# Designing a minibinder against a Bacteroidota adhesin head protein

The target is an auto-transporter adhesin head GIN domain-containing protein from Bacteroidota.

Target sequence: MNKVLVLLVLLFLSTFSWAQKDIDFTYEFNRDDSNPNIVNVTAEIINNLSEDIYFLSESCNELDYYLTTTSDSAEILILIHCNATFPKKIELKANSSYEFETIIKLNGDIKKVGLNLNLVKLKGGAEVEGKLIDAIIKANTESTLMLEGPIKKMK

Starting binder: NPGLTPEEYIELSAQYERYAAETERALRKKIGKKMAKKVVKRIKSMAKKMELPQAVRFMKQLAEEAAQ

Co-folded model of the target and the binder:
Amino acid sequence: MNKVLVLLVLLFLSTFSWAQKDIDFTYEFNRDDSNPNIVNVTAEIINNLSEDIYFLSESCNELDYYLTTTSDSAEILILIHCNATFPKKIELKANSSYEFETIIKLNGDIKKVGLNLNLVKLKGGAEVEGKLIDAIIKANTESTLMLEGPIKKMK
Amino acid sequence: NPGLTPEEYIELSAQYERYAAETERALRKKIGKKMAKKVVKRIKSMAKKMELPQAVRFMKQLAEEAAQ
């Protein structure tokens, strides 16, 4: 009786033992020695699924428009000033990662911050919208994936 | 910011709001009032990350696209 119950509990627990995220988001912060208010960010989106995923990006400043920080005193710095920007599709293959770079500007003495990335998932093989307005409309009516990154200390 | 006089700031701010209003009006016809407001709120949130001249160009692009 107790032996069978213990075995069933162990089997049940083993099915819960891998609560890893399907999609992970992480990064490293690197302060600029010559300008300590500028933090270089190398970020990574990790696909732990066995299937390819696709998400929306833009021709100008790529994923920067989809990033936010956990602090009002830390902002994503948009460096490229384009006359126009267009939607692009990014493919993230199964069991792989997508790296990108961005920059945080600090407007105060901040000791730690996290990043949030709000992705718009696209269907595989689907064409990306040709107009940015249509992609933004889709972002408000379609499947989105909110990725909360770890809170990290500024070094 | 270097490059913007008070007069230029006022003019660009007026252009920004005009383009935002045009975008909302055009979208209301396509996706309804509630969603149009939601989209314009999102657009303005994105534009807050931009300096004003860029924000005006960005809003102009979206107004033109929304009218198509």

Every structure and binding effect here is a computed prediction, with no laboratory measurement behind it.

## The target's H81 loop and I133 helix

Trial 1. What does Q54M do to the starting binder, our first reference? Q54, in binder helix 3, rests against target H81 and hydrogen-bonds to it.

Result: The score is about level, and the reference stays. Methionine loses the bond but touches target I78 as well as H81, possibly an even trade.

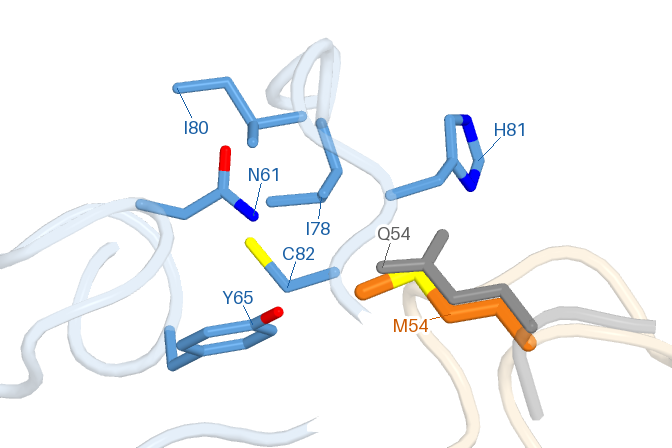
Q54M near target I78 and H81, with the old side chain gray, the new one orange and target residues blue. Only one of the repeated predictions is pictured each time, with dashes for its possible hydrogen bonds; the discussion ignores those that don't recur across predictions.

Trial 2. How do I31M and Q61F fare together? Binder I31, in helix 1, touches target I137, while Q61 lies against target A84 and bonds to the T85 backbone.

Result: The pair is inferior by the score and has no reliable placement. Phenylalanine cannot make glutamine's hydrogen bond, though either edit could be responsible.

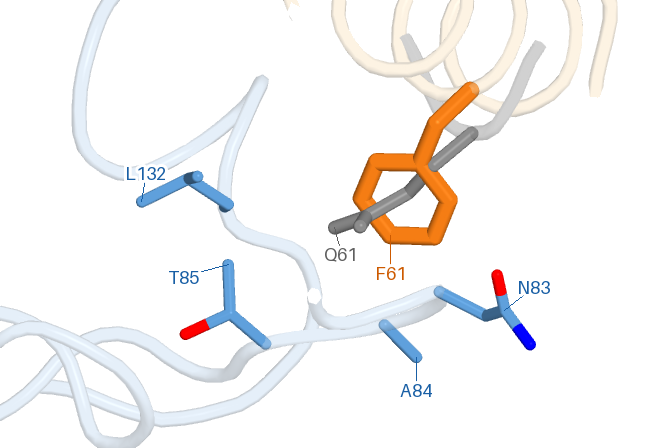
Q61F beside target A84 and T85.

Trial 3. What if Q54N shortens the binder's amide at target H81?

Result: The modelled interaction hardly changes, so the reference stands. Asparagine keeps the hydrogen bond with less packing, suggesting some tolerance at this position.

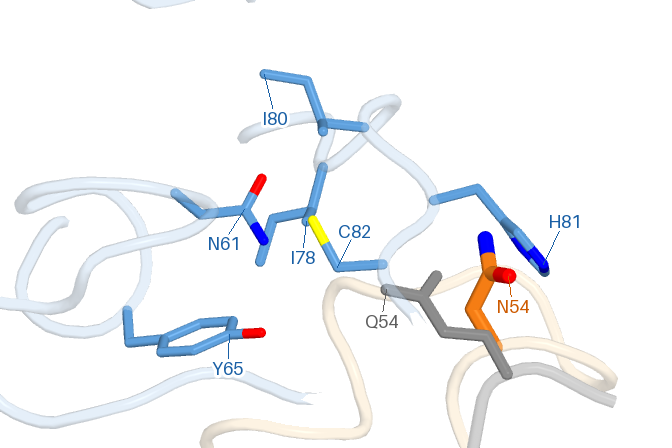
Q54N near target I80 and H81.

Trial 4. What comes of M46F with L62H? Binder M46, in helix 2, touches target I136, and L62, in helix 3, sits against target L132, I133 and I136.

Result: The modelled interaction gets much weaker, and the binder's position becomes uncertain. Polar histidine may suit that oily patch poorly, but the added phenylalanine could also interfere.

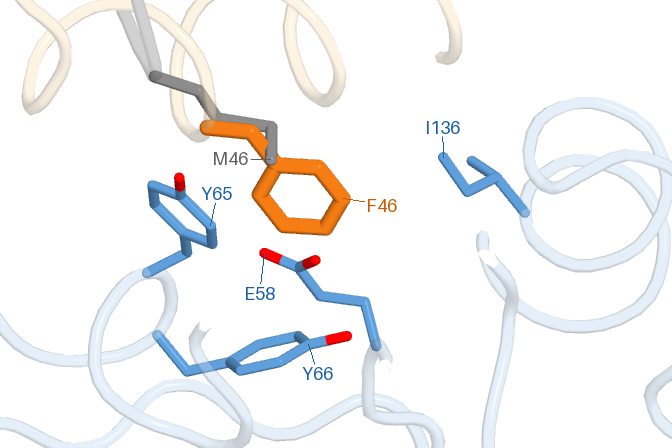
M46F with target E58, Y65 and I136.

Trial 5. How does the binder respond to R57T and A66F in helix 3? R57 lies along target N83, and A66 only grazes target I133.

Result: By the score this variant is far inferior, and it cannot be placed with confidence. Lost reach at 57 or crowding at 66 might explain it.

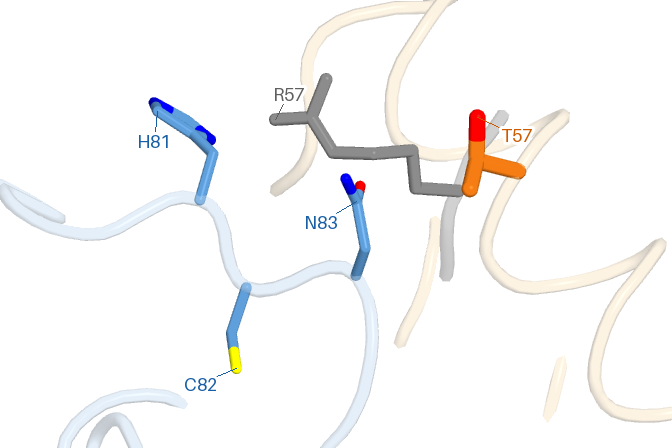
R57T beside target H81, C82 and N83.

## Binder helix 2 and its neighbours

Trial 6. What happens when M35E and V39S make helix 2 more polar? Binder M35 touches target T141, and V39 touches target I137.

Result: The modelled interaction gets much stronger, and this design becomes the reference. S39 hydrogen-bonds to target N140, which E35 brushes and binder K38 now contacts. Binder M46 shifts from target I136 to E58, K49 reaches target I78, and E65 loses its packing against target L132. Giving the N140 amide a polar partner plausibly helps, but the two edits share the credit.

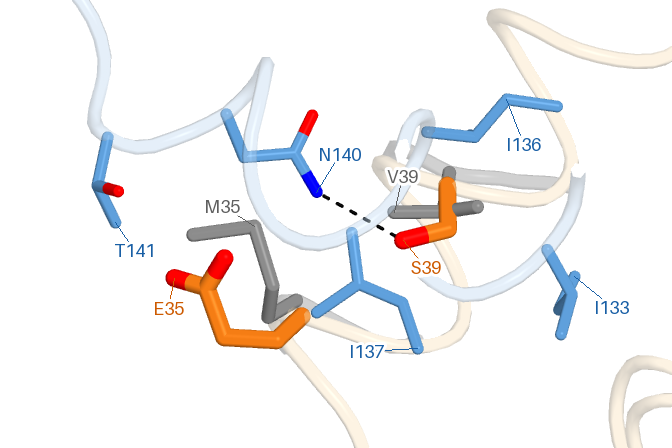
M35E and V39S near target I137, N140 and T141.

Trial 7. Where do K38D and F58M lead? Binder K38 leans on target N140, and F58 on target L132.

Result: The variant is far inferior by the score. D38 scarcely reaches N140, M58 still meets L132, and binder M46 leaves target E58. The shorter, oppositely charged residue at 38 or the missing ring at 58 could be the cause.

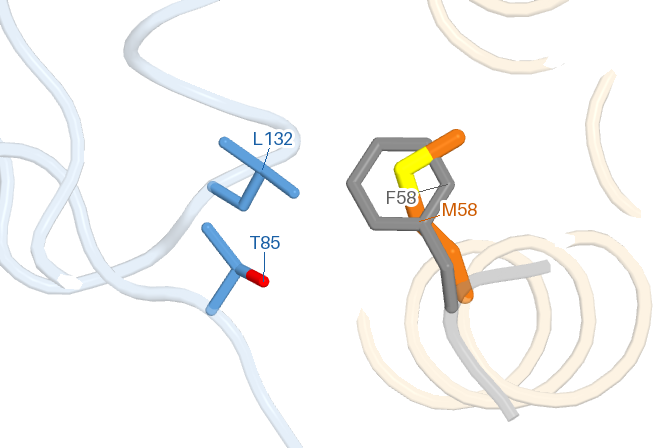
F58M beside target T85 and L132.

Trial 8. What is the effect of I31L with K49A? Binder I31 contacts target I137, while K49 spans target Y65 and I78 and bonds to the L67 backbone.

Result: A much weaker modelled interaction follows. L31 retains I137, but A49 keeps only Y65. Among other shifts, binder E51 and Q54 lose contacts with target H81 and I80. Losing lysine's reach and hydrogen bond seems the likelier cause, though it is not tested alone.

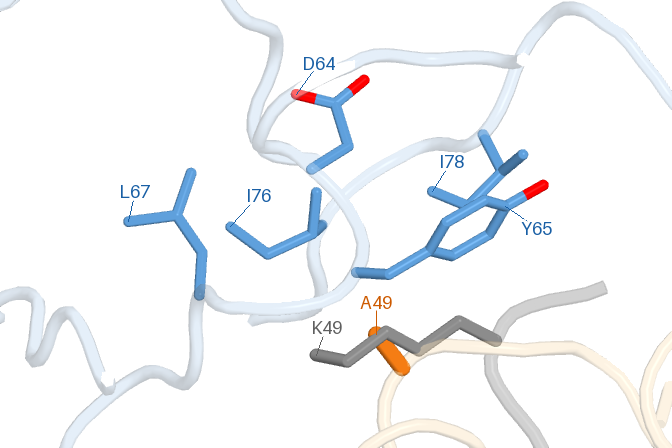
K49A near target Y65, L67 and I78.

## Around target E58, Y65 and H81

Trial 9. What does M46Q change, given that binder M46 now lies against target E58 and Y65?

Result: The score barely moves, and the edit is not kept. Q46 hydrogen-bonds to E58 and stays against Y65. Binder Q54 gains a bond to Y65 and F58 reaches target T85, while K49 loses target I78, so the changes may cancel.

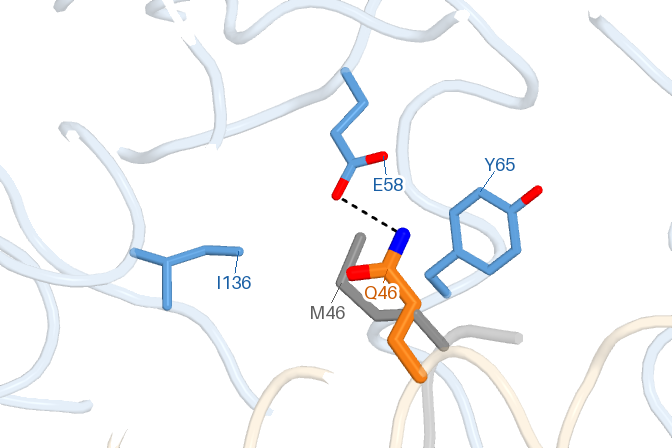
M46Q beside target E58 and Y65.

Trial 10. And if M46Q comes with Q54M? In the reference, binder M46 touches target E58 and Y65, while Q54 touches target H81 and bonds to the I80 backbone.

Result: This combination is superior by the score and becomes the reference. Q46 again bonds to E58, and M54 lies against H81. As before, binder F58 gains target T85 and K49 loses target I78. Since M46Q alone is neutral, methionine appears to help in this setting, perhaps by moulding to the histidine ring. It makes no difference in the starting binder, so context seems to matter.

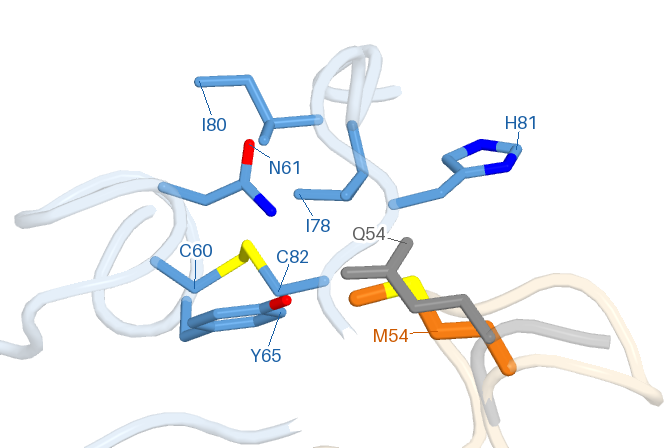
Q54M with target Y65, I80 and H81.

Trial 11. How do two leucines, M54L and R57L, compare? Binder M54 rests on target H81, and R57 skims target H81, C82 and N83.

Result: The modelled interaction gets weaker. L54 still meets H81, while L57 only brushes C82. Branched leucine may fit the ring less well, or the loop may prefer arginine's long, polar side chain.

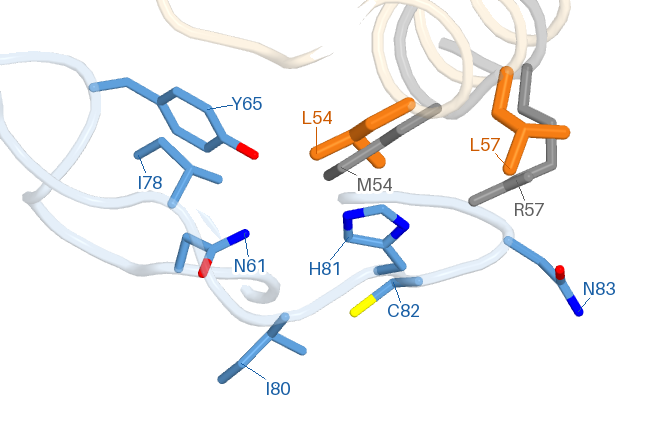
M54L and R57L along target H81, C82 and N83.

## Binder helices 2 and 3 and the loop between them

Trial 12. What does L62M do where binder leucine meets target L132, I133 and I136?

Result: The two designs score about alike, and leucine stays. Methionine holds L132 and I133 but not I136, and its similar size and oiliness probably make it an adequate substitute.

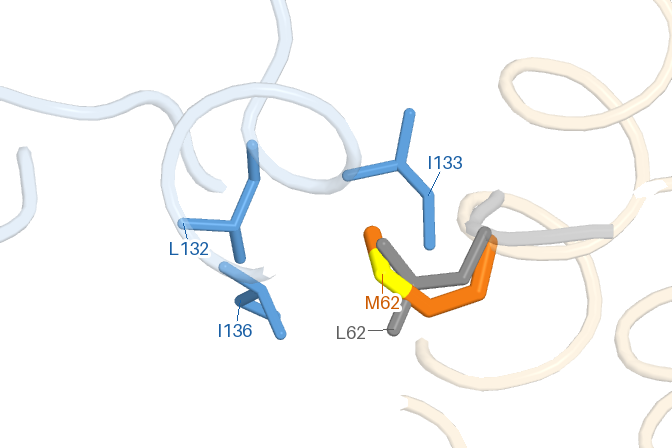
L62M against target L132, I133 and I136.

Trial 13. What about two smaller side chains, K38S and L62A? Binder K38 contacts target N140, and L62 covers the three hydrophobic target residues just described.

Result: The score marks this design as far inferior, and no dependable pose emerges. Alanine probably leaves the patch underfilled, although shortening K38 may contribute.

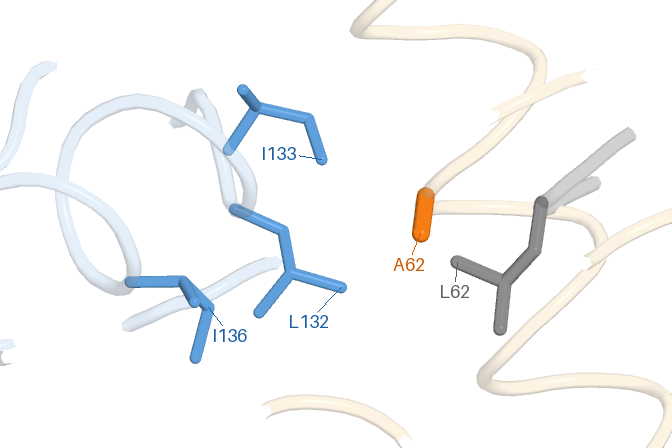
L62A near target L132, I133 and I136.

Trial 14. How do E51L and M54N play out? Binder E51, in the loop before helix 3, grazes target H81, which M54 lies against.

Result: Together they weaken the modelled interaction. L51 finds no lasting target contact, while N54 touches H81 and hydrogen-bonds to it. That bond may be worth less than methionine's packing here, or an oily residue may suit the binder's loop poorly.

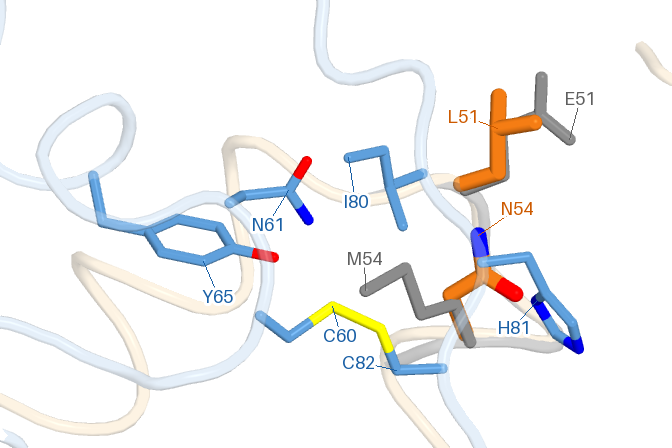
E51L and M54N near target I80 and H81.

Trial 15. What follows when L62G alone removes the binder side chain facing target L132, I133 and I136?

Result: The modelled interaction gets far weaker, with no trustworthy placement. This single edit shows that position 62 matters. Glycine offers the patch no side chain and may also loosen the helix.

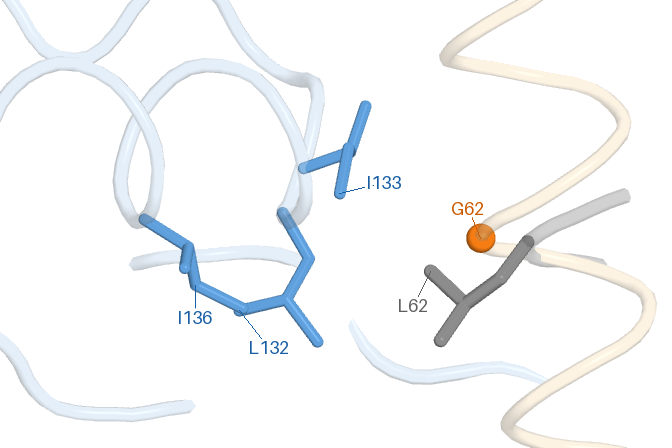
L62G opposite target L132, I133 and I136.

Trial 16. What do R42Q and L62F bring? Binder R42, in helix 2, touches target I136 and bonds to N140, while L62 meets I136 and its hydrophobic neighbours.

Result: The pair is far inferior by the score, and its pose is unresolved. A rigid ring may be too bulky at 62, but the loss of arginine's contacts could matter as well.

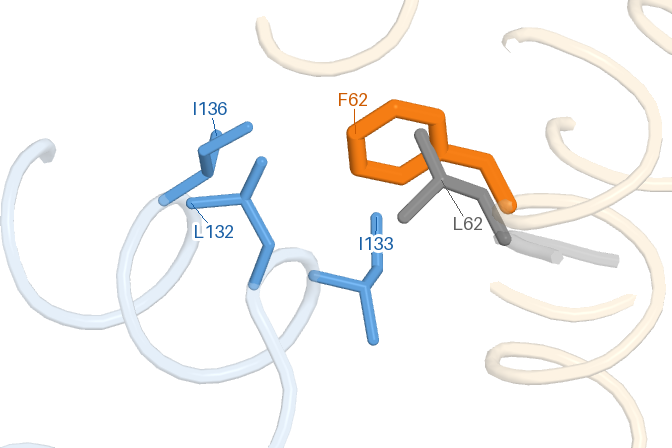
L62F with target L132, I133 and I136.

Trial 17. How much does one methylene matter in E65D? Binder E65 lies against target K131 and I133 and hydrogen-bonds to the backbone of L132 and I133.

Result: The modelled interaction becomes much weaker. D65 still touches K131 and I133 but makes neither backbone bond, and binder L62 loses target I136. The charge is unchanged, so reach is the likely issue: glutamate appears long enough to cap the exposed backbone NH groups at the start of the target helix.

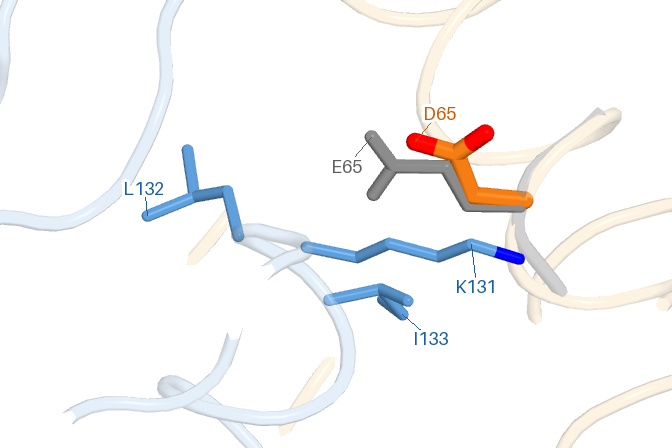
E65D beside target K131, L132 and I133.

Trial 18. What does K44V do at a binder helix 2 position with no steady target contact?

Result: It is superior by the score and becomes the reference. V44 has no steady contact either, yet binder E35 gains side-chain and backbone hydrogen bonds to target N140, and R57 bonds to the target's C82 backbone. A subtle shift of the helices is possible, but the contacts do not show why valine would cause it.

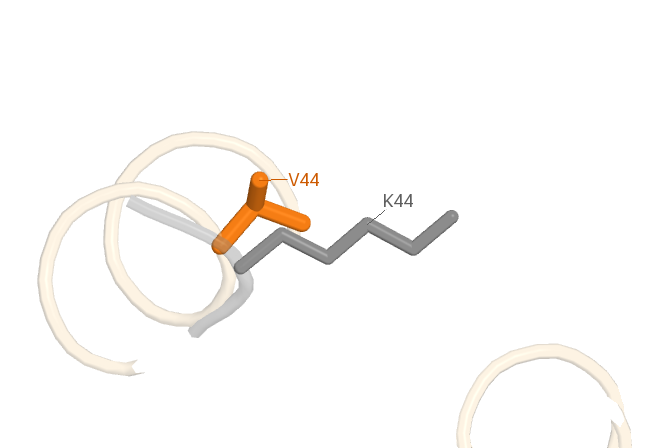
K44V, with no target residue close enough to be drawn.

Trial 19. What happens with E65Y, which puts tyrosine where binder glutamate touches target K131 and I133 and bonds to the L132 and I133 backbone?

Result: The design is far inferior by the score, with no convincing placement. Tyrosine is bulky and uncharged, so like aspartate it probably cannot present a carboxylate in the right spot.

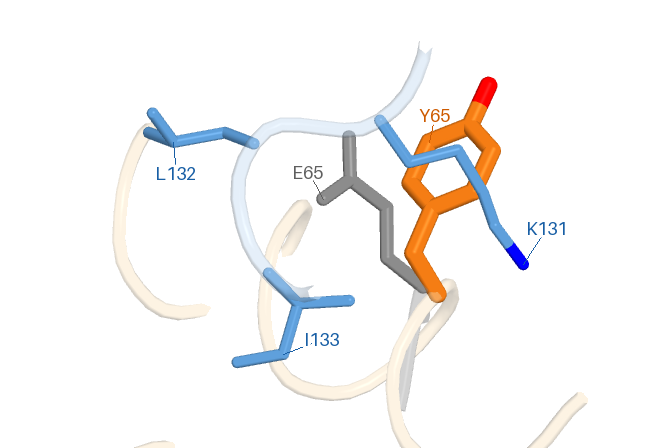
E65Y, overlaid on the earlier design's pose, near target K131, L132 and I133.

## What the target wants from a binder

The best design is the reference from trial 18, carrying M35E, V39S, K44V, M46Q and Q54M. It is far superior to the start by the score, and its interface is predicted with confidence.

Final binder: NPGLTPEEYIELSAQYERYAAETERALRKKIGKKEAKKSVKRIVSQAKKMELPMAVRFMKQLAEEAAQ

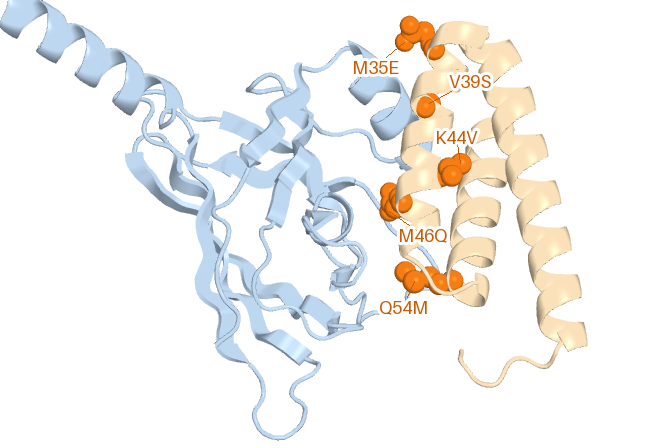
The final complex, with the target pale blue, the binder pale orange and side chains that differ from the start as orange spheres.

The predictions most clearly favor two binder features: glutamate at 65, reaching the backbone of target L132 and I133, and a medium-sized hydrophobic side chain at 62, leucine or methionine, against those same residues. Binder L27, I31, I43 and F58 extend the oily contact over target L132, I133, I136 and I137.

Around that patch, the predictions favor polar partners, with binder E35 and S39 at target N140 and Q46 at target E58, alongside a flexible M54 at target H81. Binder K49, R57 and Q61 bond to the target backbone and look worth keeping, as do K38 and R42, though all five are changed only in paired edits. Valine is favored at 44 for reasons that remain unclear.

Avoid aspartate or tyrosine at binder position 65 and glycine at 62. Alanine and ring-bearing side chains at 62 are also suspect, on the less direct evidence of paired edits.